# Ranking antibody variants against a Paenibacillus head-to-tail stopper

The target was a head-to-tail stopper protein from Paenibacillus, or possibly one domain of it. The site lay across several strands and their neighbouring loops, a surface mixing charged and aromatic side chains.

Target sequence: MPMGISLRQQVTVYPPDSDDPNNPTPDSDPFKLRCRFQEGTEVVSDQHGREVVSSAQIFLDKFANVSAASEYEYVDETGAARRYTTVTTARKRWLNGKTILTVVYVK

Starting antibody Fv: VH: EVQLVQSGAEVKKPGSSVKVSCKASGYTFIDYPMHWVRQAPGQGLEWIGEIDPYEVIPNYNQKFKDRATLTVDKSTSTAYMELSSLRSEDTAVYYCAREFWERGEILGFDIWGQGTLVTVSS VL: DIQMTQSPSSVSASVGDRVTITCKASQGIYIFLAWYQQKPGKSPKLLIYAGNNRASGVPSRFSDSGSGTDFTLTISSLQPEDFATYFCQQYRLLPLTFGGGTKVEIK

Here is the predicted structure of the unmutated complex.
Amino acid sequence: MPMGISLRQQVTVYPPDSDDPNNPTPDSDPFKLRCRFQEGTEVVSDQHGREVVSSAQIFLDKFANVSAASEYEYVDETGAARRYTTVTTARKRWLNGKTILTVVYVK
Amino acid sequence: EVQLVQSGAEVKKPGSSVKVSCKASGYTFIDYPMHWVRQAPGQGLEWIGEIDPYEVIPNYNQKFKDRATLTVDKSTSTAYMELSSLRSEDTAVYYCAREFWERGEILGFDIWGQGTLVTVSS
Amino acid sequence: DIQMTQSPSSVSASVGDRVTITCKASQGIYIFLAWYQQKPGKSPKLLIYAGNNRASGVPSRFSDSGSGTDFTLTISSLQPEDFATYFCQQYRLLPLTFGGGTKVEIK
């Protein structure tokens, strides 16, 4: 019996500044994504292969429009807002064997 | 083809409860959050809460937290909003509305039920 | 809670007129504002989301401008079918909140 994952939480995504002269960048307007936000310390490899500590994971739709330079704002159930930066991203198959998610490791 | 069809108008006495149903068709019910919004006669709109129909986890406007109960029946693709301890100021049209999203991005309330008038009078 | 203050409460205008409706948020909401049209006896209809995205089937005479706290819905050339009440709604933070509405009367 496969079970999906609920993306019932929300996160605000802040794309990188669009004035980087070395890369064309998308529109810098922030946008809101449904997500599953999970606090937890993990050691992960960043985009340069270095081991880095992440403090949380953001589970997103497979095709979520995020990049390595994106920042995130999460407002928890108490109303407290926190800002996070990307450590690395990955695609992962969920326990149901079918759902593929984008996972952003943040700090 | 995507539709939200709500139960009929109700007349209630103060102190009683009302339960409004919202049946979804034409889309996969558990994929989209359902919201509840009310509109008093001649007034603006007020958000009551939302429910994740997959895990059946509600999130309430604090104003309604102690009186509102949001539920779903997945087998019938139906959402329910129950409001207890009714008062005359609860007289309103109650709407269900689907939150549409694409690739994770929230895109507003694209489909609304026809509304259910609840009148609270002695 | 974020209060949404909408003005004017009503406006009378002729077919062909340019109509503007303003919406002010009590704190910054970036571009996370939606506009809805509601005709008498009907449920609201989504017009615009995320600042300047028109919902499917919405005519190009409807546009939004602004970011942060001050937003304007513009109807560039009022048509007879635009007689309705218009509501703004913020979705930056919960609880979701709506403006008080602007009734547009033809004539």

H: and L: mark the binder's heavy and light chains, and target residues have no prefix. Numbering is sequential along each chain. Every structure and outcome here reflects a computer prediction, not a lab measurement.

At the start, CDR-H3 lay against the target strand carrying K32 and R34, CDR-H2 met the loop from G4 to R8, and the light chain sat around P30 and K32. Each variant was built on, and compared with, the best design so far, called the reference.

## 1. L:Y30F

L:Y30, in CDR-L1, rested against Y14 and P30 and hydrogen-bonded to Y14. The prediction for L:Y30F was no gain, no loss, so the reference stayed. Phenylalanine kept the packing without the hydrogen bond, suggesting the hydroxyl added little. Elsewhere, H:W101 lost contact with D61.

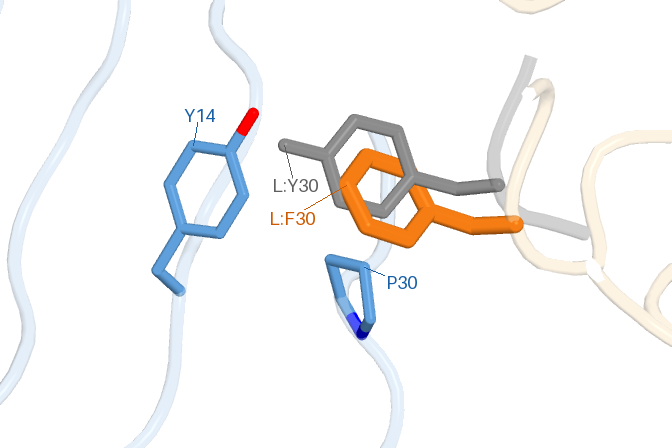
L:Y30F beside Y14 and P30, with the old side chain gray, the new one orange and target residues blue. In every panel, a dashed line is a polar contact in that particular model; the description keeps to bonds found in a majority of the models.

## 2. H:I106P/L:I31N

H:I106, in CDR-H3, touched Q10 and R34 and formed a backbone hydrogen bond with K32, while L:I31 touched D29. The variant's predicted affinity was far lower than the reference's. No reliable pose emerged. Proline lacks an amide hydrogen and may have disrupted the backbone pairing, though the edits were not separated.

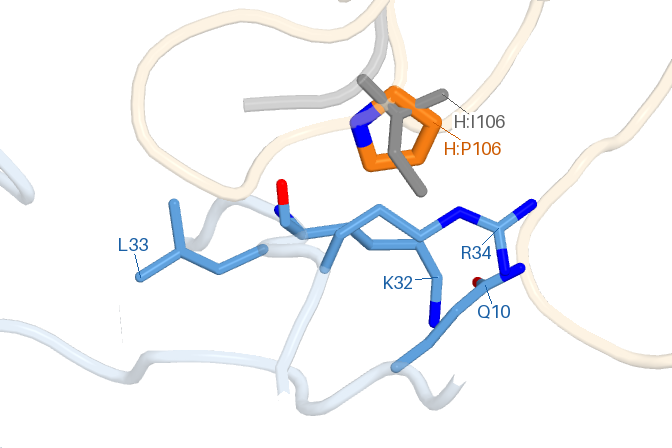
H:I106P overlaid on the reference pose, near Q10, K32, L33 and R34.

## 3. H:D52E/H:I106P

The same proline came with a longer acid at H:D52, which had hydrogen-bonded to S6 and leaned on R8. The computed verdict was a steep decline from the reference. The binder again could not be placed confidently. The shared proline was the natural suspect, but it was never tested alone.

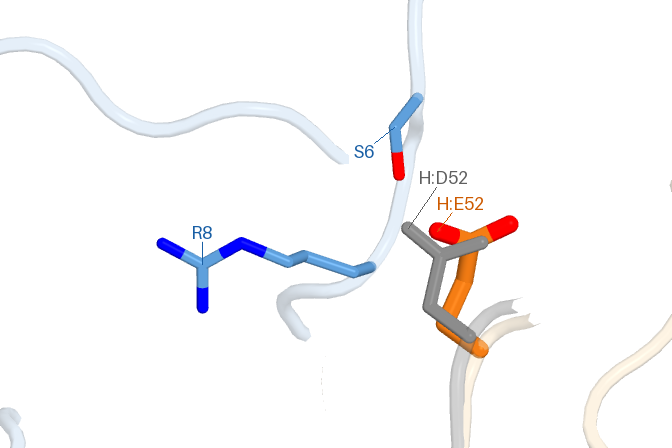
H:D52E overlaid on the reference pose, near S6 and R8.

## 4. H:G104Y/L:R92I

H:G104 paired backbone to backbone with R34. L:R92, in CDR-L3, made a backbone hydrogen bond to K32 and a salt bridge with E73. Together, these edits were a major setback for predicted binding. The pose became uncertain, and either crowding at the glycine or the lost charge could have contributed.

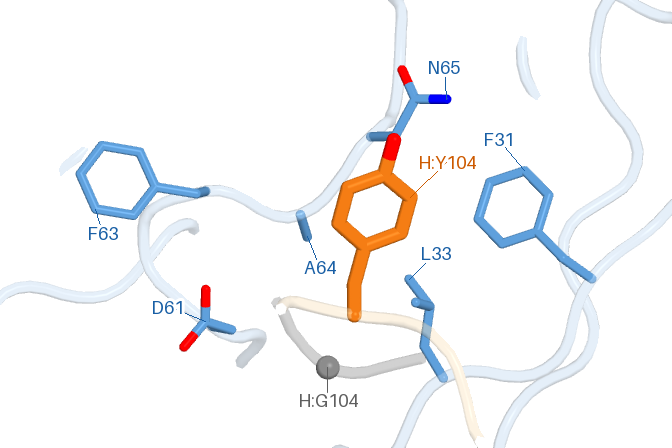
H:G104Y overlaid on the reference pose, near F31, L33, D61 and F63.

## 5. L:L96Y

L:L96, in CDR-L3, had no consistent contact with the target. With tyrosine there, predicted affinity came out ahead, and the variant became the reference. L:Y96 hydrogen-bonded to Q10, although H:W101 lost its contact with D61. The longer, hydroxyl-tipped side chain probably helped by reaching a polar partner that leucine could not use.

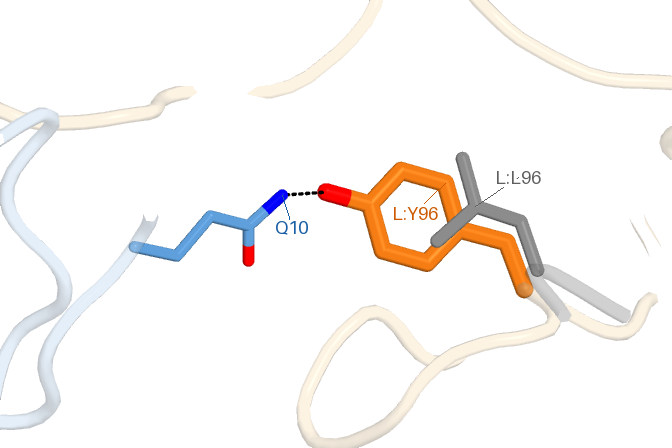
L:L96Y beside Q10.

## 6. L:F32L

L:F32, in CDR-L1, lay against T12, P30, F31 and K32. L:F32L was a keeper, predicted to bind better, and was carried forward. Leucine touched only K32, but L:Y91 gained a backbone hydrogen bond to that residue. Removing the ring may have let CDR-L3 settle closer to the strand.

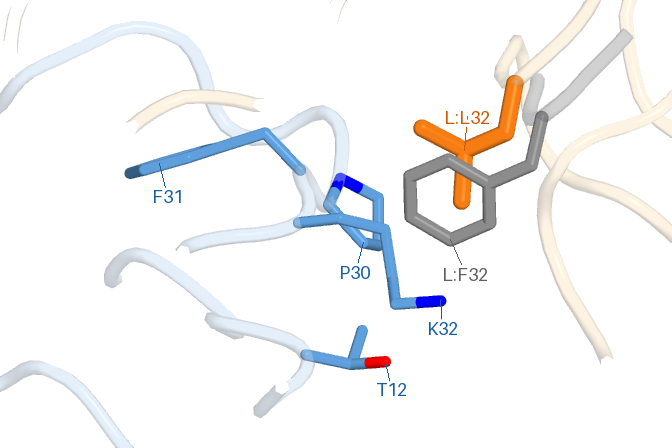
L:F32L among T12, P30, F31 and K32.

## 7. H:G104I

This edit put a branched side chain on the glycine that paired with R34. Modelled affinity was far lower than the reference's. No dependable pose remained, so the cause is an inference: this position may need glycine's small size or its unusual backbone freedom.

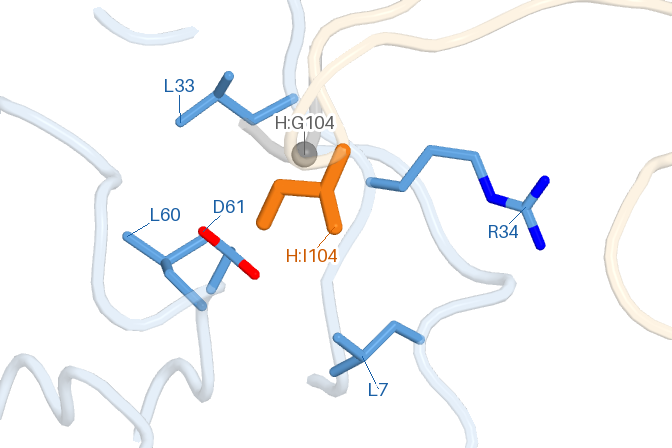
H:G104I near L7, L33, R34, L60 and D61.

## 8. H:I106D/L:Y91D

Both original residues made backbone hydrogen bonds to K32, and H:I106 also nestled against Q10, K32 and R34. The prediction showed a sharp decline from the reference. The complex had no well-defined arrangement. Short, charged aspartates were probably poor substitutes for these larger, less polar residues, though the blame could not be divided.

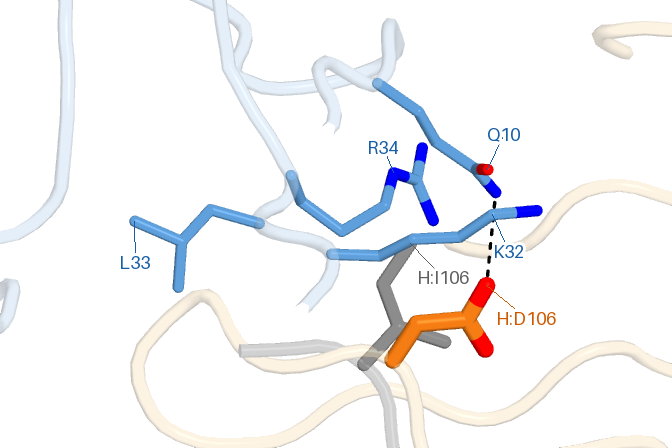
H:I106D near Q10, K32, L33 and R34.

## 9. L:L94Q

L:L94, in CDR-L3, only grazed Q10. Introducing glutamine was a setback for predicted binding. The new side chain also just brushed Q10 and gained no hydrogen bond to it, so the contacts did not explain the loss.

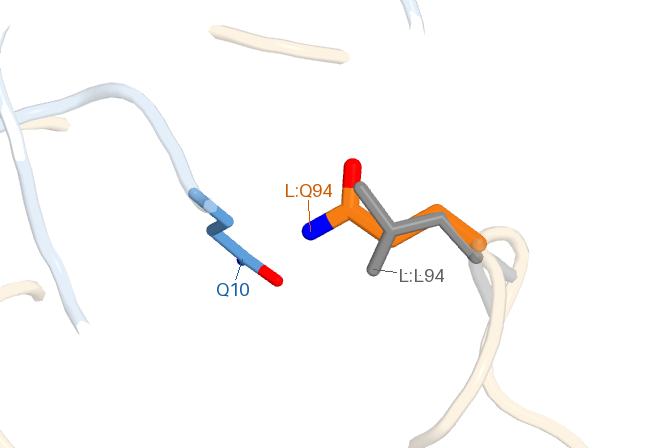
L:L94Q beside Q10.

## 10. H:Y54L/H:V56G

In CDR-H2, H:Y54 lay on G4 and I5 and hydrogen-bonded to the G4 backbone, while H:V56 had no lasting target contact. The variant's computed affinity came out ahead, making it the reference. H:L54 gave up the hydrogen bond and packed against I5 and S6, and H:G56 stayed out of contact. Leucine may have fitted the target loop better, or glycine may have relaxed CDR-H2.

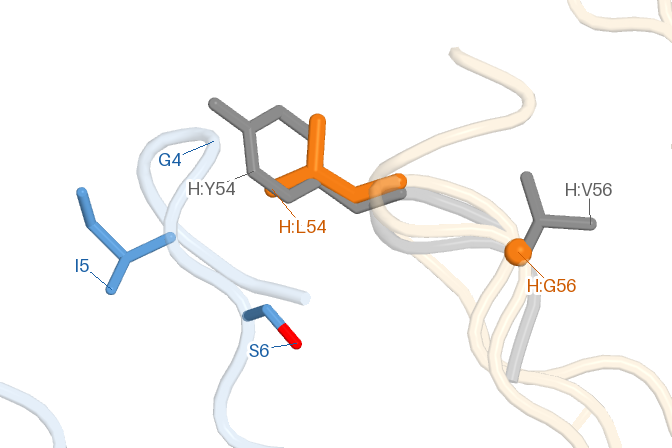
H:Y54L/H:V56G with G4, I5 and S6.

## 11. H:W101V/L:I31T

H:W101 no longer had a steady partner on the target, and L:I31 rested on D29. This variant was a keeper, expected to bind better, and became the reference. H:V101 made no stable contact either, and L:T31 only skimmed D29 and P30. The contacts offered no clear explanation, and neither edit could be credited alone.

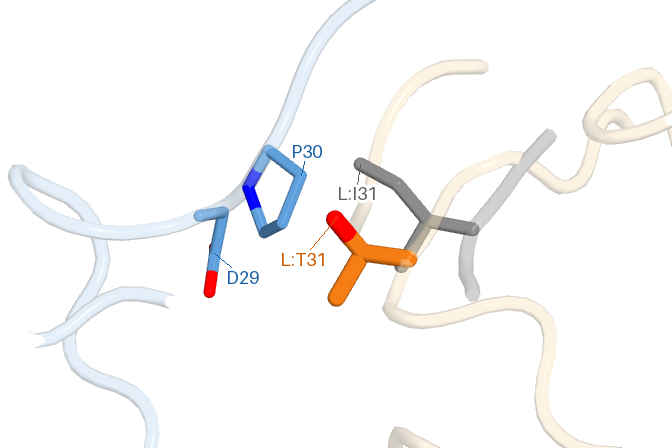
L:I31T beside D29 and P30.

## 12. H:H35E

H:H35, in CDR-H1, scarcely reached R34. With glutamate, predicted affinity was about the same, and the reference stood. H:E35 formed a salt bridge with R34, H:N59 gained a hydrogen bond to R8, and L:L94 packed against Q10, but L:Y91 lost its bond to K32. Since H:E50 and H:E99 already paired with R34, another acid may have had little to add.

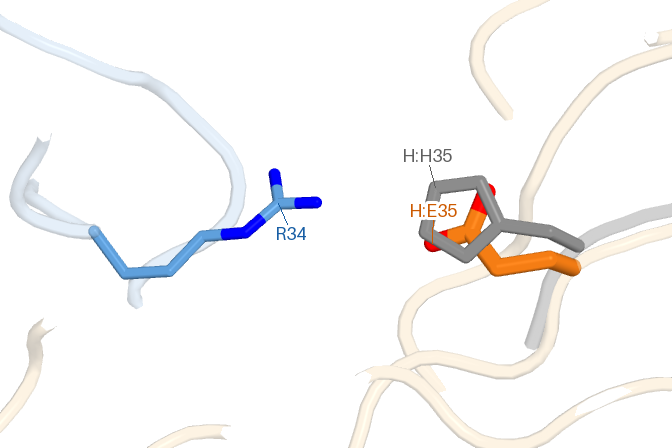
H:H35E beside R34.

## 13. H:G104P/L:Y30H

H:G104 held its backbone bond with R34, and L:Y30 sat against Y14 and P30. The modelled result was a large decline from the reference. No convincing pose was found. Rigid proline in place of flexible glycine was the likelier cause, given H:G104I, but the histidine may also have mattered.

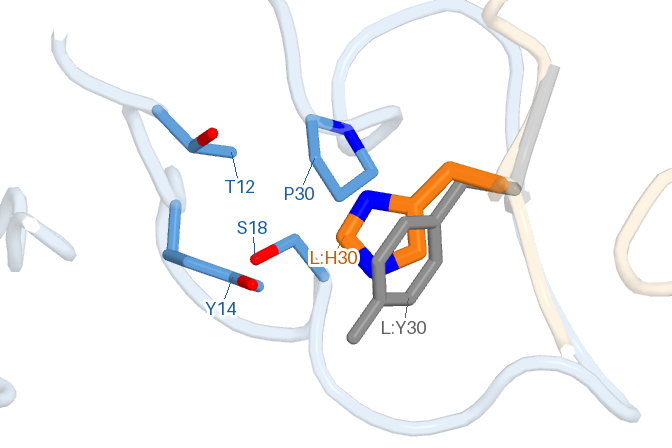
L:Y30H overlaid on the reference pose, near T12, Y14, S18 and P30.

## 14. H:P33F/L:L32I

H:P33, in CDR-H1, touched R34, and L:L32 touched F31 and K32. The pair was a roughly neutral change for predicted binding and was not kept. H:F33 added contacts with L7 and R8, and L:I32 added P30, while L:Y91 lost its bond to K32. The wider packing and the lost bond may have cancelled out.

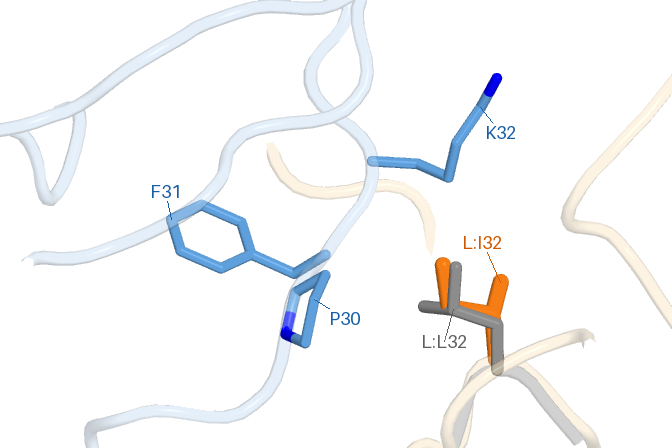
L:L32I beside P30, F31 and K32.

## 15. H:I106D

Here aspartate alone replaced the isoleucine that lay against Q10, K32 and R34. Predicted affinity came out far behind the reference. The pose was unresolved, showing that this edit could do the damage without L:Y91D. Despite their positive tips, K32 and R34 have long hydrocarbon stems, which probably favored a nonpolar neighbour here.

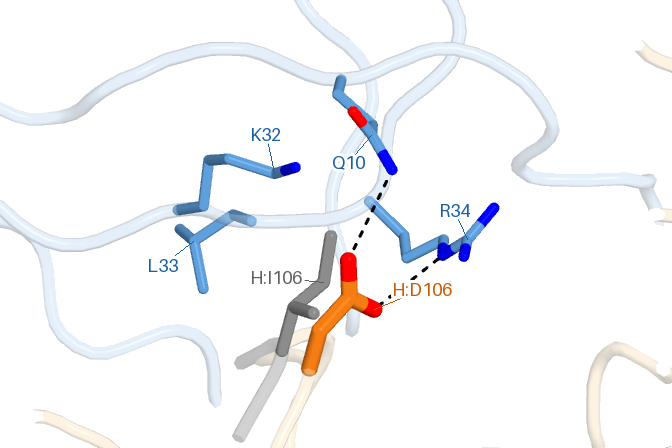
H:I106D among Q10, K32, L33 and R34.

## 16. H:P33W

Tryptophan replaced the compact proline resting on R34. This variant was one to drop, predicted to bind worse. H:W33 reached R8 as well as R34, but H:D52 lost its packing against R8 and L:Y91 its bond to K32. Phenylalanine had been tolerated alongside L:L32I, so the larger indole may have exceeded the available room.

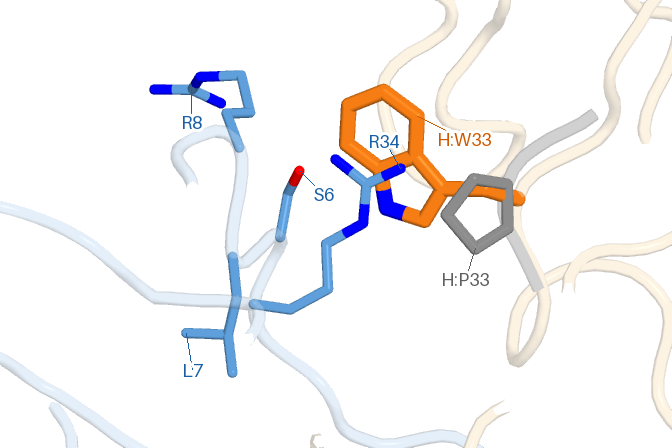
H:P33W near S6, L7, R8 and R34.

## 17. H:G104Y

Tyrosine again replaced the glycine paired with R34, this time alone. Computed affinity was far lower than the reference's. H:Y104 kept the backbone bond and packed against L7, R34 and D61, so lost contacts did not explain the fall. Crowding or backbone strain would fit this result and those with isoleucine and proline.

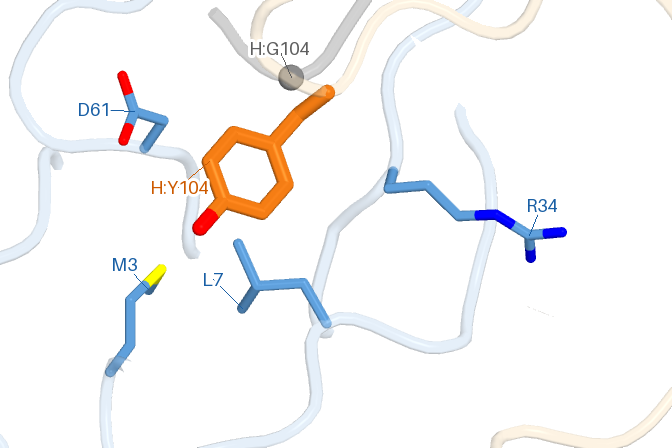
H:G104Y near M3, L7, R34 and D61.

## 18. L:Y91W

L:Y91 engaged K32 through a backbone hydrogen bond. With tryptophan, the prediction showed no real departure from the reference, which stayed. L:W91 kept the bond and added packing against K32, but L:R92 lost its salt bridge with E73, perhaps an even trade.

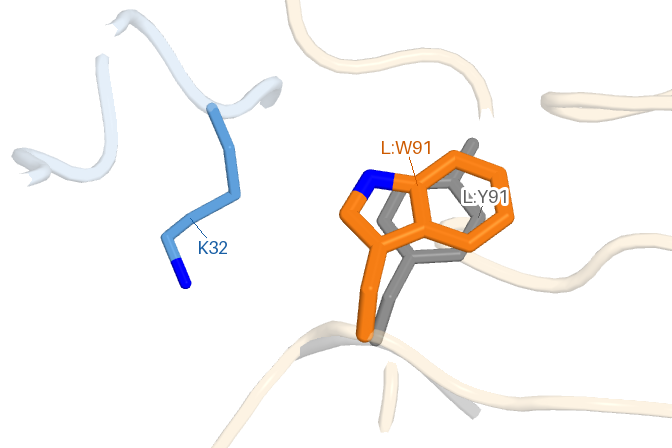
L:Y91W beside K32.

## The best design

Variant 11 ranked highest, with predicted binding far better than the start's. It carried H:Y54L/H:V56G/H:W101V and L:I31T/L:F32L/L:L96Y, and its interface was modelled with confidence.

Its sequence: VH: EVQLVQSGAEVKKPGSSVKVSCKASGYTFIDYPMHWVRQAPGQGLEWIGEIDPLEGIPNYNQKFKDRATLTVDKSTSTAYMELSSLRSEDTAVYYCAREFVERGEILGFDIWGQGTLVTVSS VL: DIQMTQSPSSVSASVGDRVTITCKASQGIYTLLAWYQQKPGKSPKLLIYAGNNRASGVPSRFSDSGSGTDFTLTISSLQPEDFATYFCQQYRLLPYTFGGGTKVEIK

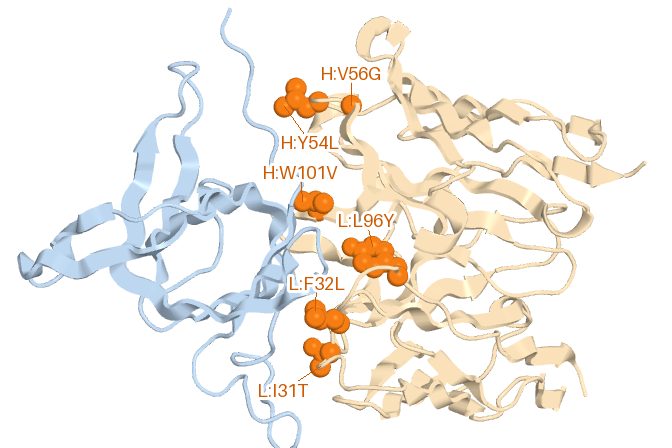
The whole complex, with the target pale blue, the binder pale orange and side chains that differ from the start as orange spheres.

## What this target wants

The predictions favored a CDR-H3 that paired its backbone with K32 and R34, with glycine at H:104 and nonpolar isoleucine at H:106. Around that core, the acids H:E50 and H:E99 met R34, compact H:P33 rested against it, and H:D52 hydrogen-bonded to S6. Leucine at H:54, together with glycine at H:56, suited the adjoining target loop.

On the light chain, they favored tyrosine at L:96 to reach Q10 and leucine over phenylalanine at L:32. The backbones of L:Y91 and L:R92 held K32, and the arginine's charge met E73. Smaller residues at H:101 and L:31 were preferred as a pair.

The models argued against replacing H:G104, and against aspartate or probably proline at H:106, tryptophan at H:33 and glutamine at L:94. Extra contacts alone were a poor guide to predicted affinity, especially when they cost an existing bond elsewhere.